# Tuning a nanobody's interface with YwiB

The starting design is a 124-residue nanobody modelled against YwiB, a putative beta-barrel protein from Lachnospiraceae. Every structure here is computed, and every verdict on binding comes from prediction rather than measurement.

Target: MTKDVLVSINGLQIARQSEEAEPVEVITAGDYYKKNNKHYVIYDEVTEGFAGTTKNIIKLQEDCVDITKRGITNVHMVFEKNKKNVTCYETPFGSLMLGINAKDIKITEEENDISVDVRYALELNYEHLADCTIKMAIQSKDGGDFHICS

Starting nanobody: EVQLVESGGGLVQPGGSLRLSCAASGRTSDILIMGWYRQAPGKGRELVAGIFVINGSTGYADSVKGRFTISRDNAKNTLYLQMNSLRPEDTAVYYCAFDKNLGLFGPDSRYAYWGQGTLVTVSS

This is the structural model for those sequences.
Amino acid sequence: MTKDVLVSINGLQIARQSEEAEPVEVITAGDYYKKNNKHYVIYDEVTEGFAGTTKNIIKLQEDCVDITKRGITNVHMVFEKNKKNVTCYETPFGSLMLGINAKDIKITEEENDISVDVRYALELNYEHLADCTIKMAIQSKDGGDFHICS
Amino acid sequence: EVQLVESGGGLVQPGGSLRLSCAASGRTSDILIMGWYRQAPGKGRELVAGIFVINGSTGYADSVKGRFTISRDNAKNTLYLQMNSLRPEDTAVYYCAFDKNLGLFGPDSRYAYWGQGTLVTVSS
């Protein structure tokens, strides 16, 4: 895996009061490194309506996905199979308590490609909000052809 | 299928007040965030104030804290922005936006419903 990577994140959110899936899509450049047998991926995001950025830190290890946002929004999301993790989601609109209940996690590592699949339930203030899926792909920029996961 | 119509903009002197209204029609039961944005000529759109629907928590841009108040009337399906102590730099087109997404992944604007805007001019 090269230091310079392409990060793609695709997902679906099905809210409890909606029949429609709400898609999520991120495609951006990022930095990769490995430290203490953990994969770290760092990318910045811009939020419409705000000056500045939010730094995203993705940490991948044995059946655990850890995502920290710091900046305009702040959250620490931990995905562990069959565990509910609670975190405070801080935004310019105020703060919410999120529950993350990961149902399934699959991490596939290759020389120039890391694929992450997570299925989870999202709770808002202790009530079920949505069933979600997230698919992440981290791909080396110098190691071969890039493909956008869909 | 959410339609938003802003009103209440106009010309006002510095130090004056205006109240903006955003009337919503259509299905709003799955909206999670309601907010006001503004865009001055030649500038990007910026957040002014927002509210989380489920718990009523609010947030404001630093430039308007203490002067602007966001509120809503559930019975009328209407979002308000009370603007006090107006300054020339508050001159902009003001938009309301409703969103079904919390913004945990990706930018919120891809899933927001937007109004057409109402012009506020603060000038002597």
């Amino acid at each position: 895996m090269t230091k310079d990577v392409l990060v793609s994140i695709n997902g679906l959110q099905i809210a409890r009061q909606s029949e429609e899936a709400e898609p999520v899509e991120v495609i951006t450049a990022g930095d990769y490194y490995k430290k203490n047998n953990k994969h770290y991926v760092i990318y910045d995001e811009v939020t419409e309506g705000f000056a500045g950025t939010t730094k995203n830190i993705i940490k991948l290890q044995e059946d655990c996905v850890d995502i920290t946002k710091r900046g305009i929004t702040n959250v620490h999301m931990v995905f562990e199979k069959n565990k509910k993790n609670v975190t405070c989601y801080e935004t310019p609109f105020g703060s919410l308590m999120l529950g993350i209940n990961a149902k399934d996690i699959k991490i596939t590592e290759e020389e120039n490609d890391i694929s992450v699949d997570v299925r989870y339930a999202l709770e808002l203030n202790y009530e079920h909000l949505a069933d979600c899926t997230i698919k992440m792909a981290i791909q080396s920029k110098d190691g071969g052809d890039f493909h956008i996961c869909s | 299928e959410v339609q938003l119509v802003e009103s209440g903009g106009g010309l006002v002197q510095p130090g004056g007040s205006l109240r903006l209204s955003c009337a919503a029609s259509g299905r709003t039961s799955d909206i999670l965030i309601m907010g006001w944005y503004r865009q001055a000529p030649g500038k990007g759109r910026e957040l002014v104030a927002g509210i989380f629907v489920i718990n009523g928590s609010t947030g404001y841009a630093d430039s308007v804290k203490g002067r602007f108040t966001i509120s809503r009337d559930n019975a009328k399906n209407t979002l308000y922005l009370q603007m006090n102590s107006l300054r020339p730099e508050d001159t902009a087109v003001y938009y309301c936006a409703f969103d079904k997404n919390l913004g945990l992944f990706g930018p919120d604007s891809r899933y927001a419903y937007w109004g057409q805007g109402t012009l506020v001019t603060v000038s002597s």

Numbering is sequential along each chain, with no antibody scheme. In CDR3, Leu104 and Phe105 rest on hydrophobic strand residues, including target Ile9, Ile67, Met77, Tyr89 and Ile134. Ile33 in CDR1, Phe52 in CDR2 and framework Leu47 gather around a loop residue, target Phe93. Each mutant is built on and compared with the baseline, meaning the best design so far.

## Around target Phe93 and the hydrophobic strands

Ile33 to His, with Ile51 to Phe and Ser57 to Ala in CDR2, is predicted to destabilize the complex. His33 only grazes target Phe93, where isoleucine packs against it, and both CDR2 positions lose faint contacts. The polar imidazole may be a poorer partner for that ring, though its effect is not isolated.

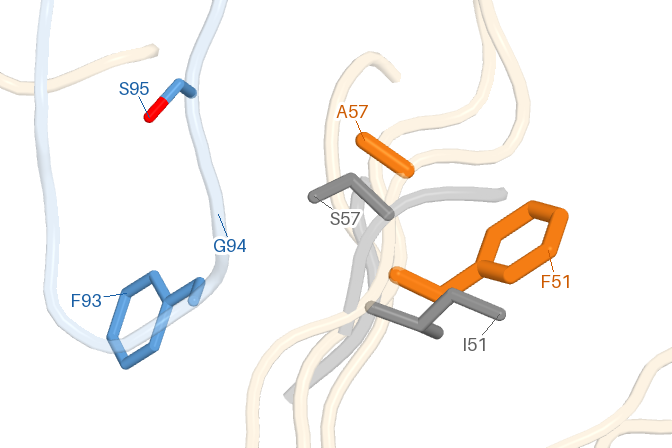
Ser57 to Ala and Ile51 to Phe near target Phe93, Gly94 and Ser95, with old side chains gray, new ones orange and target residues blue. Throughout, dashed lines are the polar contacts of just the one model drawn; a bond that most other predictions lack is treated as absent in the text.

Combining Gly50 to Tyr and Phe52 to Ile in CDR2 with Tyr111 to Glu in CDR3 is predicted to destabilize the complex severely. The mutant cannot be placed reliably, so its contacts are unknown. Removing the ring that covers target Thr91, Phe93, Gly94 and Leu96 while adding bulk nearby could spoil the fit.

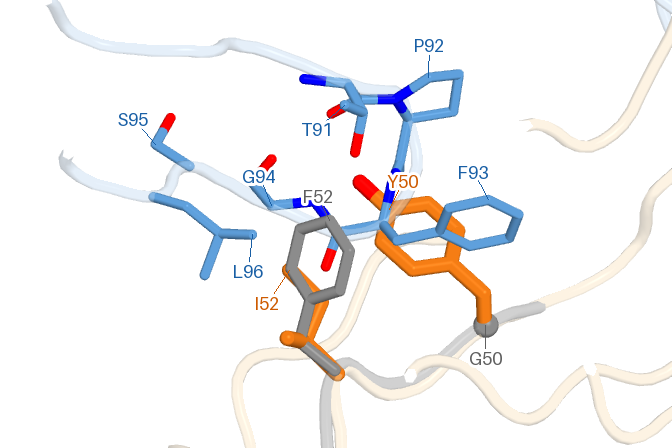
Phe52 to Ile and Gly50 to Tyr, laid onto the baseline pose beside target Thr91 through Leu96.

Phe105 to Tyr leaves predicted stability about the same. The ring leaves target Ile9, Ile67, Met77 and Ile134 for target Val24 and Val26, and hydrogen-bonds to the backbone of target Leu12. The hydroxyl seems to favor a different seat, with gains balancing losses. Phenylalanine stays.

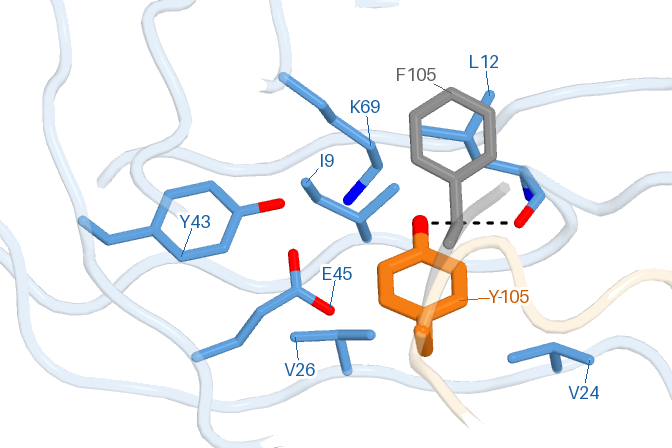
Phe105 to Tyr near target Leu12, Val24 and Val26, with the old binder laid onto the new pose.

Phe52 to Val, together with Leu104 to Met and Arg110 to Tyr in CDR3, is predicted to destabilize the complex. The small valine keeps only target Leu96. Met104 loses leucine's packing against target Met77, Tyr89 and Leu98 and its backbone hydrogen bond to target Lys69, while position 110 contributes little either way. Either loss of hydrophobic cover could be responsible.

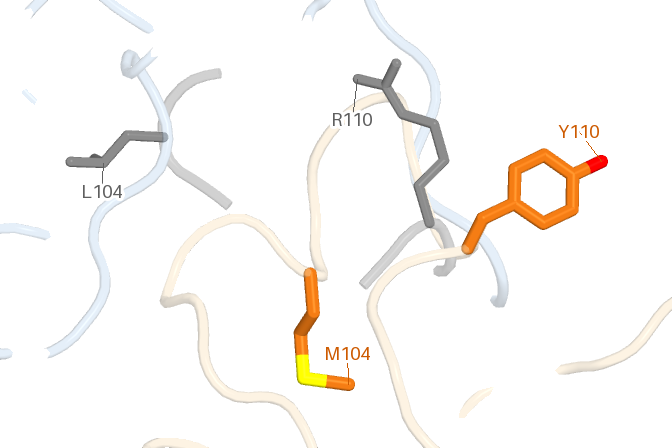
Leu104 to Met and Arg110 to Tyr, with the old binder laid onto the new pose.

Ile33 to Leu is predicted to stabilize the complex and becomes the baseline. Both isomers lie against target Phe93, but moving the branch point may let the surrounding loops settle differently. Binder Asp30 now meets target Arg16, and target Ile14 gains packing from Leu32 and a backbone hydrogen bond from Leu102, although some other contacts lapse.

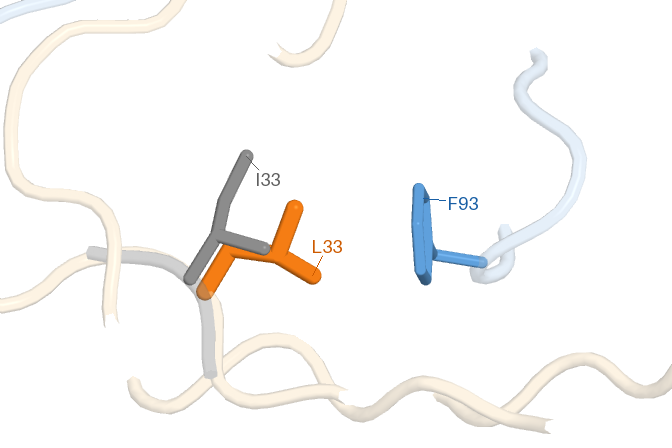
Ile33 to Leu beside target Phe93.

## CDR3 and the loop around target Ile14

With Asn101 to Tyr and Pro107 to Leu in CDR3, predicted stability hardly moves. Asparagine rests on target Ala15, whereas tyrosine also reaches target Gln13 and Val24 and hydrogen-bonds to the backbone of target Glu22. Leu107 trades target Phe50 for Thr47. The two effects may be small or may cancel, and the pair is not kept.

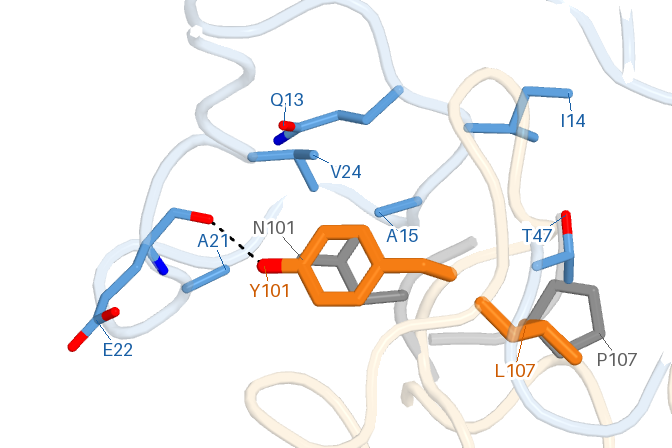
Asn101 to Tyr and Pro107 to Leu with target Gln13, Ala15, Glu22, Val24 and Thr47.

Tyr111 to Trp is predicted to destabilize the complex. The larger ring contacts target Phe93 instead of Val24, and binder Leu32 and Leu104 lose target Ile14 and Leu12, respectively. Binder Glu1 also approaches the like charge of target Glu20. On this baseline, the rearrangement apparently costs more than it returns.

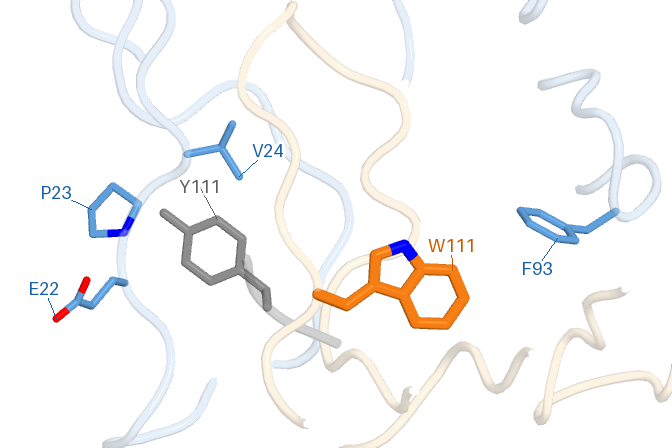
Tyr111 to Trp with target Glu22, Pro23, Val24 and Phe93.

Pairing Leu102 to Trp with Pro107 to Leu gives a predicted loss of stability. Trp102 keeps the backbone bond to target Ile14 and spreads over target Tyr89, Thr91 and Phe93, but Leu107 gives up proline's contacts with target Phe50 and Phe93. Lost proline packing and a bulky indole are both plausible causes.

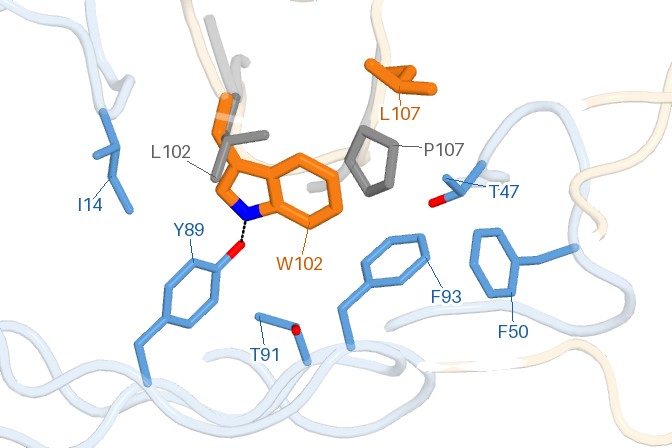
Leu102 to Trp and Pro107 to Leu among target Ile14, Phe50, Tyr89 and Phe93.

On its own, Leu102 to Met is predicted to destabilize the complex. Methionine retains target Ile14 and adds target Leu96 and a backbone bond to target Tyr89, while binder Ser109 loses its hydrogen bond to target Glu48. These contacts offer no clear explanation, though ordering a more flexible side chain may carry a cost.

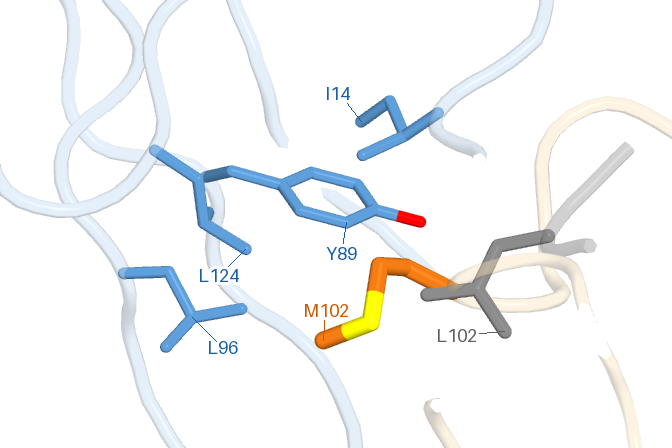
Leu102 to Met among target Ile14, Tyr89, Leu96 and Leu124.

Gly103 to Tyr, in CDR3, is predicted to be roughly neutral. Glycine only skims the surface, while tyrosine lies against target Leu12, Gln13, Ile14, Lys69 and Met77. Binder Ser109 again loses target Glu48. There seems to be room for a large residue, but filling it is not enough, and the baseline stands.

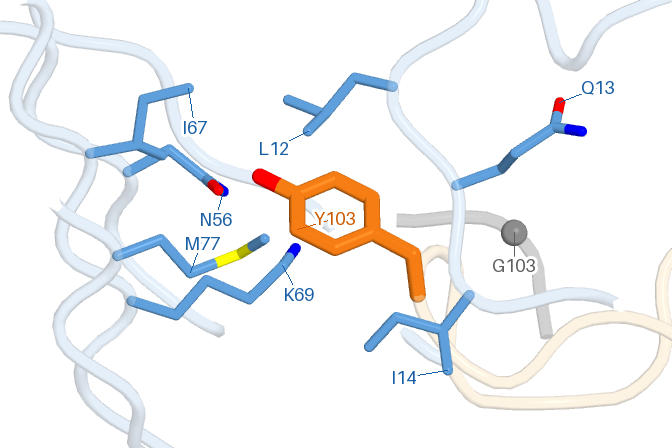
Gly103 to Tyr with target Leu12, Gln13, Ile14, Lys69 and Met77.

## CDR2 and CDR3 near target Tyr89 and Thr91

Ile54 to Phe in CDR2, plus Asn101 to Val, is predicted to destabilize the complex sharply. Position 54 shifts from target Leu124 to Leu96 and Asn125, position 101 shifts from target Ala15 to Gln13, and binder Asp30 loses target Arg16. Either new shape may fit poorly, but these modest exchanges do not explain so large a drop.

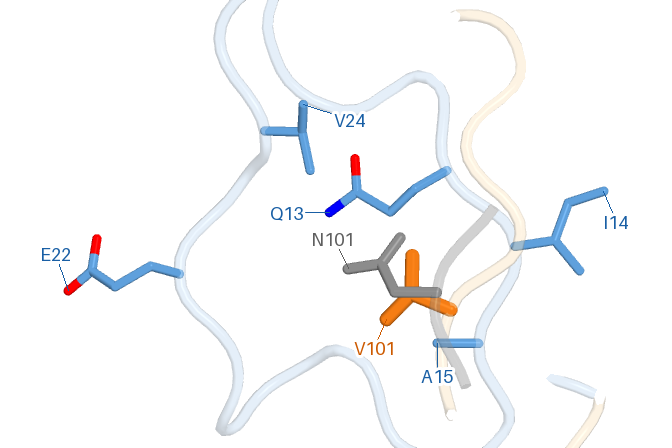
Asn101 to Val beside target Gln13, Ile14 and Ala15.

Together, Phe52 to Tyr, Asn101 to Tyr and Gly103 to Arg are predicted to stabilize the complex, and all are carried forward. Tyr52 keeps its ring on target Phe93, Gly94 and Leu96 while adding a hydrogen bond to target Thr91. Tyr101 extends from target Ala15 to Gln13 and Ala21. Arg103 hydrogen-bonds to target Gln13 and, through its backbone, to target Tyr89. Adding polar bonds while preserving aromatic packing probably helps, but no single mutation can claim the gain.

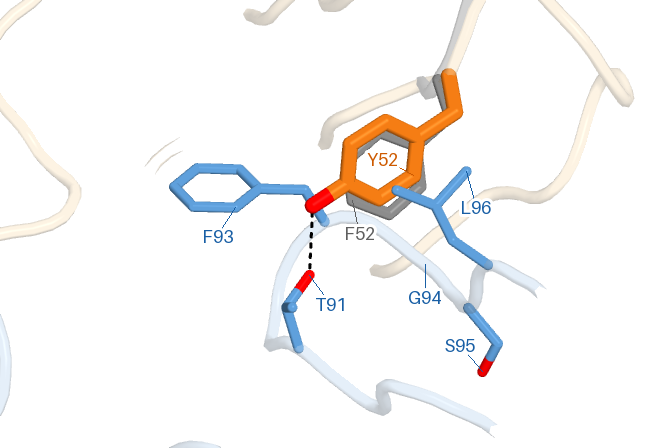
Phe52 to Tyr with target Thr91, Phe93, Gly94 and Leu96.

Leu102 to Met, on this new baseline, is again predicted to destabilize the complex. It keeps target Ile14, Tyr89 and Leu124 but exchanges target Leu129 for Leu96 and Leu98. The same result in two backgrounds suggests that leucine's compact, branched shape suits this site.

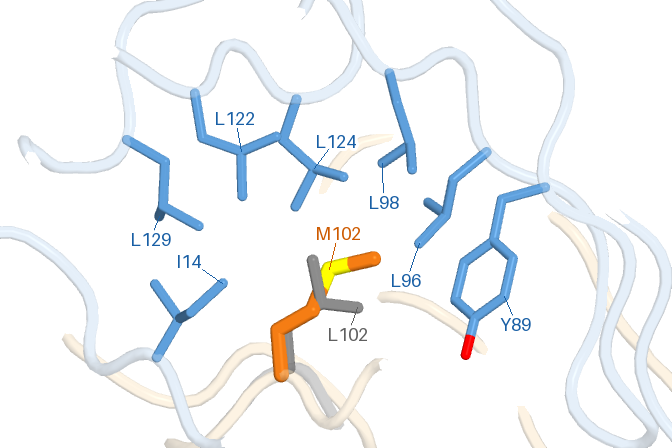
Leu102 to Met among target Tyr89, Leu96, Leu98, Leu124 and Leu129.

For Arg103 to Thr, the predicted destabilization is large. The hydrogen bonds to target Gln13 and Tyr89 disappear, and framework Tyr37 and Leu47 lose target Phe93 and Pro92, respectively. Glycine and tyrosine are both tolerated in an earlier background, so threonine's branching next to the backbone may matter as well as the missing bonds.

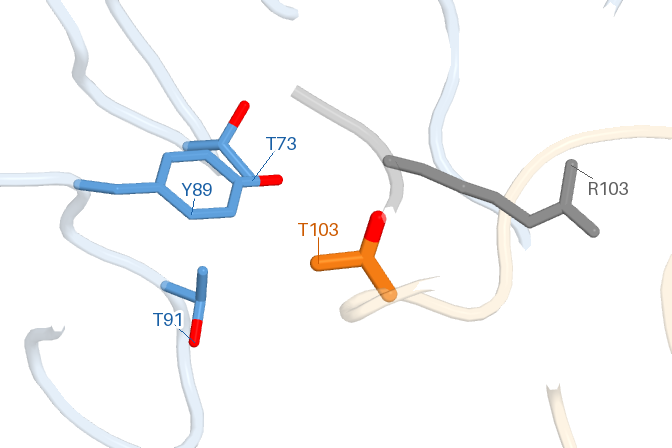
Arg103 to Thr near target Thr73, Tyr89 and Thr91, with the old binder laid onto the new pose.

## The flanks of CDR3 and the neighboring loops

Tyr111 to Trp with Ala112 to Ser, both in CDR3, is predicted to stabilize the complex, making this the baseline. Position 111 contacts target Phe93 before and after, and position 112 has no lasting contact, so the contacts leave the gain unexplained. Unlike in the earlier Trp111 mutant, the ring need not change partners, which may matter, as may the serine.

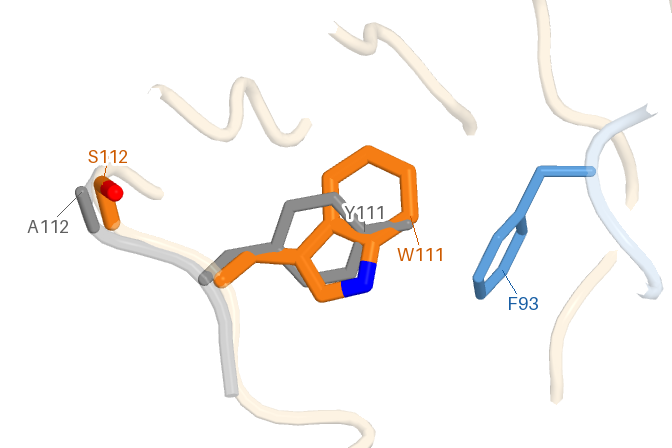
Tyr111 to Trp and Ala112 to Ser with target Phe93.

The combination of Tyr52 to Phe, Asn55 to Arg in CDR2 and Tyr101 to Trp is predicted to destabilize the complex greatly. Phe52 cannot hydrogen-bond to target Thr91 as the hydroxyl does, and Arg55 loses asparagine's bond to the backbone of target Ser95. Trp101 covers more of the target loop, yet binder Phe105 loses target Met77 and Ile134. Those losses likely outweigh the extra loop packing.

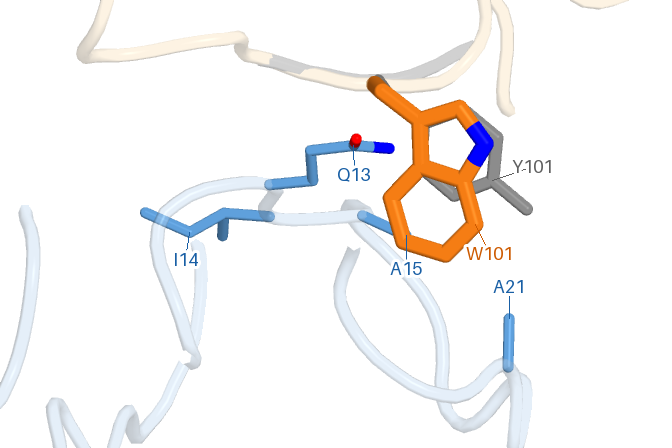
Tyr101 to Trp beside target Gln13, Ile14, Ala15 and Ala21.

Asp30 to Asn and Leu33 to Phe in CDR1, with Tyr101 to Leu, bring a steep fall in predicted stability. Asn30 only brushes the target, Phe33 still meets target Phe93, and Leu101 swaps target Gln13 for Ala21. Binder Leu47 loses target Phe50 and Pro92, and Phe105 loses target Ile134. One possibility is that the bigger ring at 33 displaces its neighbors.

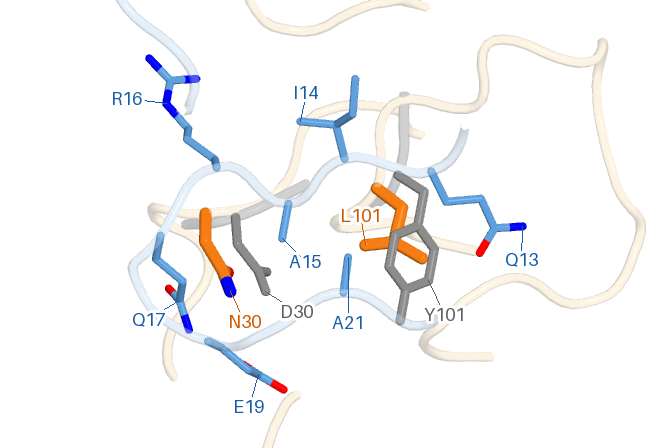
Tyr101 to Leu and Asp30 to Asn near target Gln13, Ala15, Arg16, Glu19 and Ala21.

Leu33 to Ala, with Gly106 to Pro and Pro107 to Ser in CDR3, is predicted to destabilize the complex. Alanine no longer reaches target Phe93. Pro106, which has no backbone NH, loses glycine's hydrogen bond to target Glu45, and Ser107 retains only a trace of proline's packing against target Val26, Glu45 and Thr47. Any of these could contribute.

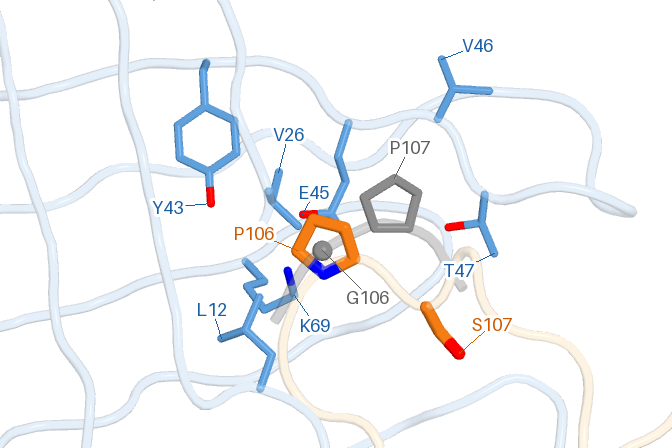
Gly106 to Pro and Pro107 to Ser with target Val26, Glu45 and Thr47.

## The whole interface

The best design carries Ile33 to Leu, Phe52 to Tyr, Asn101 to Tyr, Gly103 to Arg, Tyr111 to Trp and Ala112 to Ser. Its complex is confidently modelled and predicted to be far more stable than the starting one.

Final nanobody: EVQLVESGGGLVQPGGSLRLSCAASGRTSDILLMGWYRQAPGKGRELVAGIYVINGSTGYADSVKGRFTISRDNAKNTLYLQMNSLRPEDTAVYYCAFDKYLRLFGPDSRWSYWGQGTLVTVSS

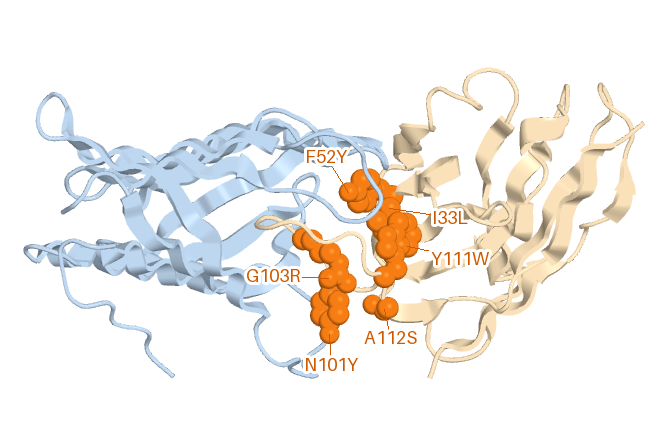
The final complex, with the target pale blue, the binder pale orange and side chains that differ from the start as orange spheres.

The predictions favor a hydrophobic collar around target Phe93, formed by binder Leu33, Leu47, Tyr52 and an aromatic at 111. Tryptophan there is favored only in the later background, alongside Ser112. At the collar's edge, Tyr52 and Asn55 supply hydrogen bonds to target Thr91 and Ser95.

In CDR3, they favor tyrosine at 101, leucine at 102 and arginine at 103, with the backbones of Leu102 and Leu104 pairing with target Ile14 and Leu12. Phe105 covers the hydrophobic strands, though tyrosine fares similarly in the starting design, and Gly106 and Pro107 fit against target Glu45.

They disfavor methionine at 102 and threonine at 103. Less certainly, because the mutations come in groups, they also disfavor aliphatic residues at 52, histidine, alanine or phenylalanine at 33, and extra surface contact that comes at the expense of the packing by Leu104 and Phe105.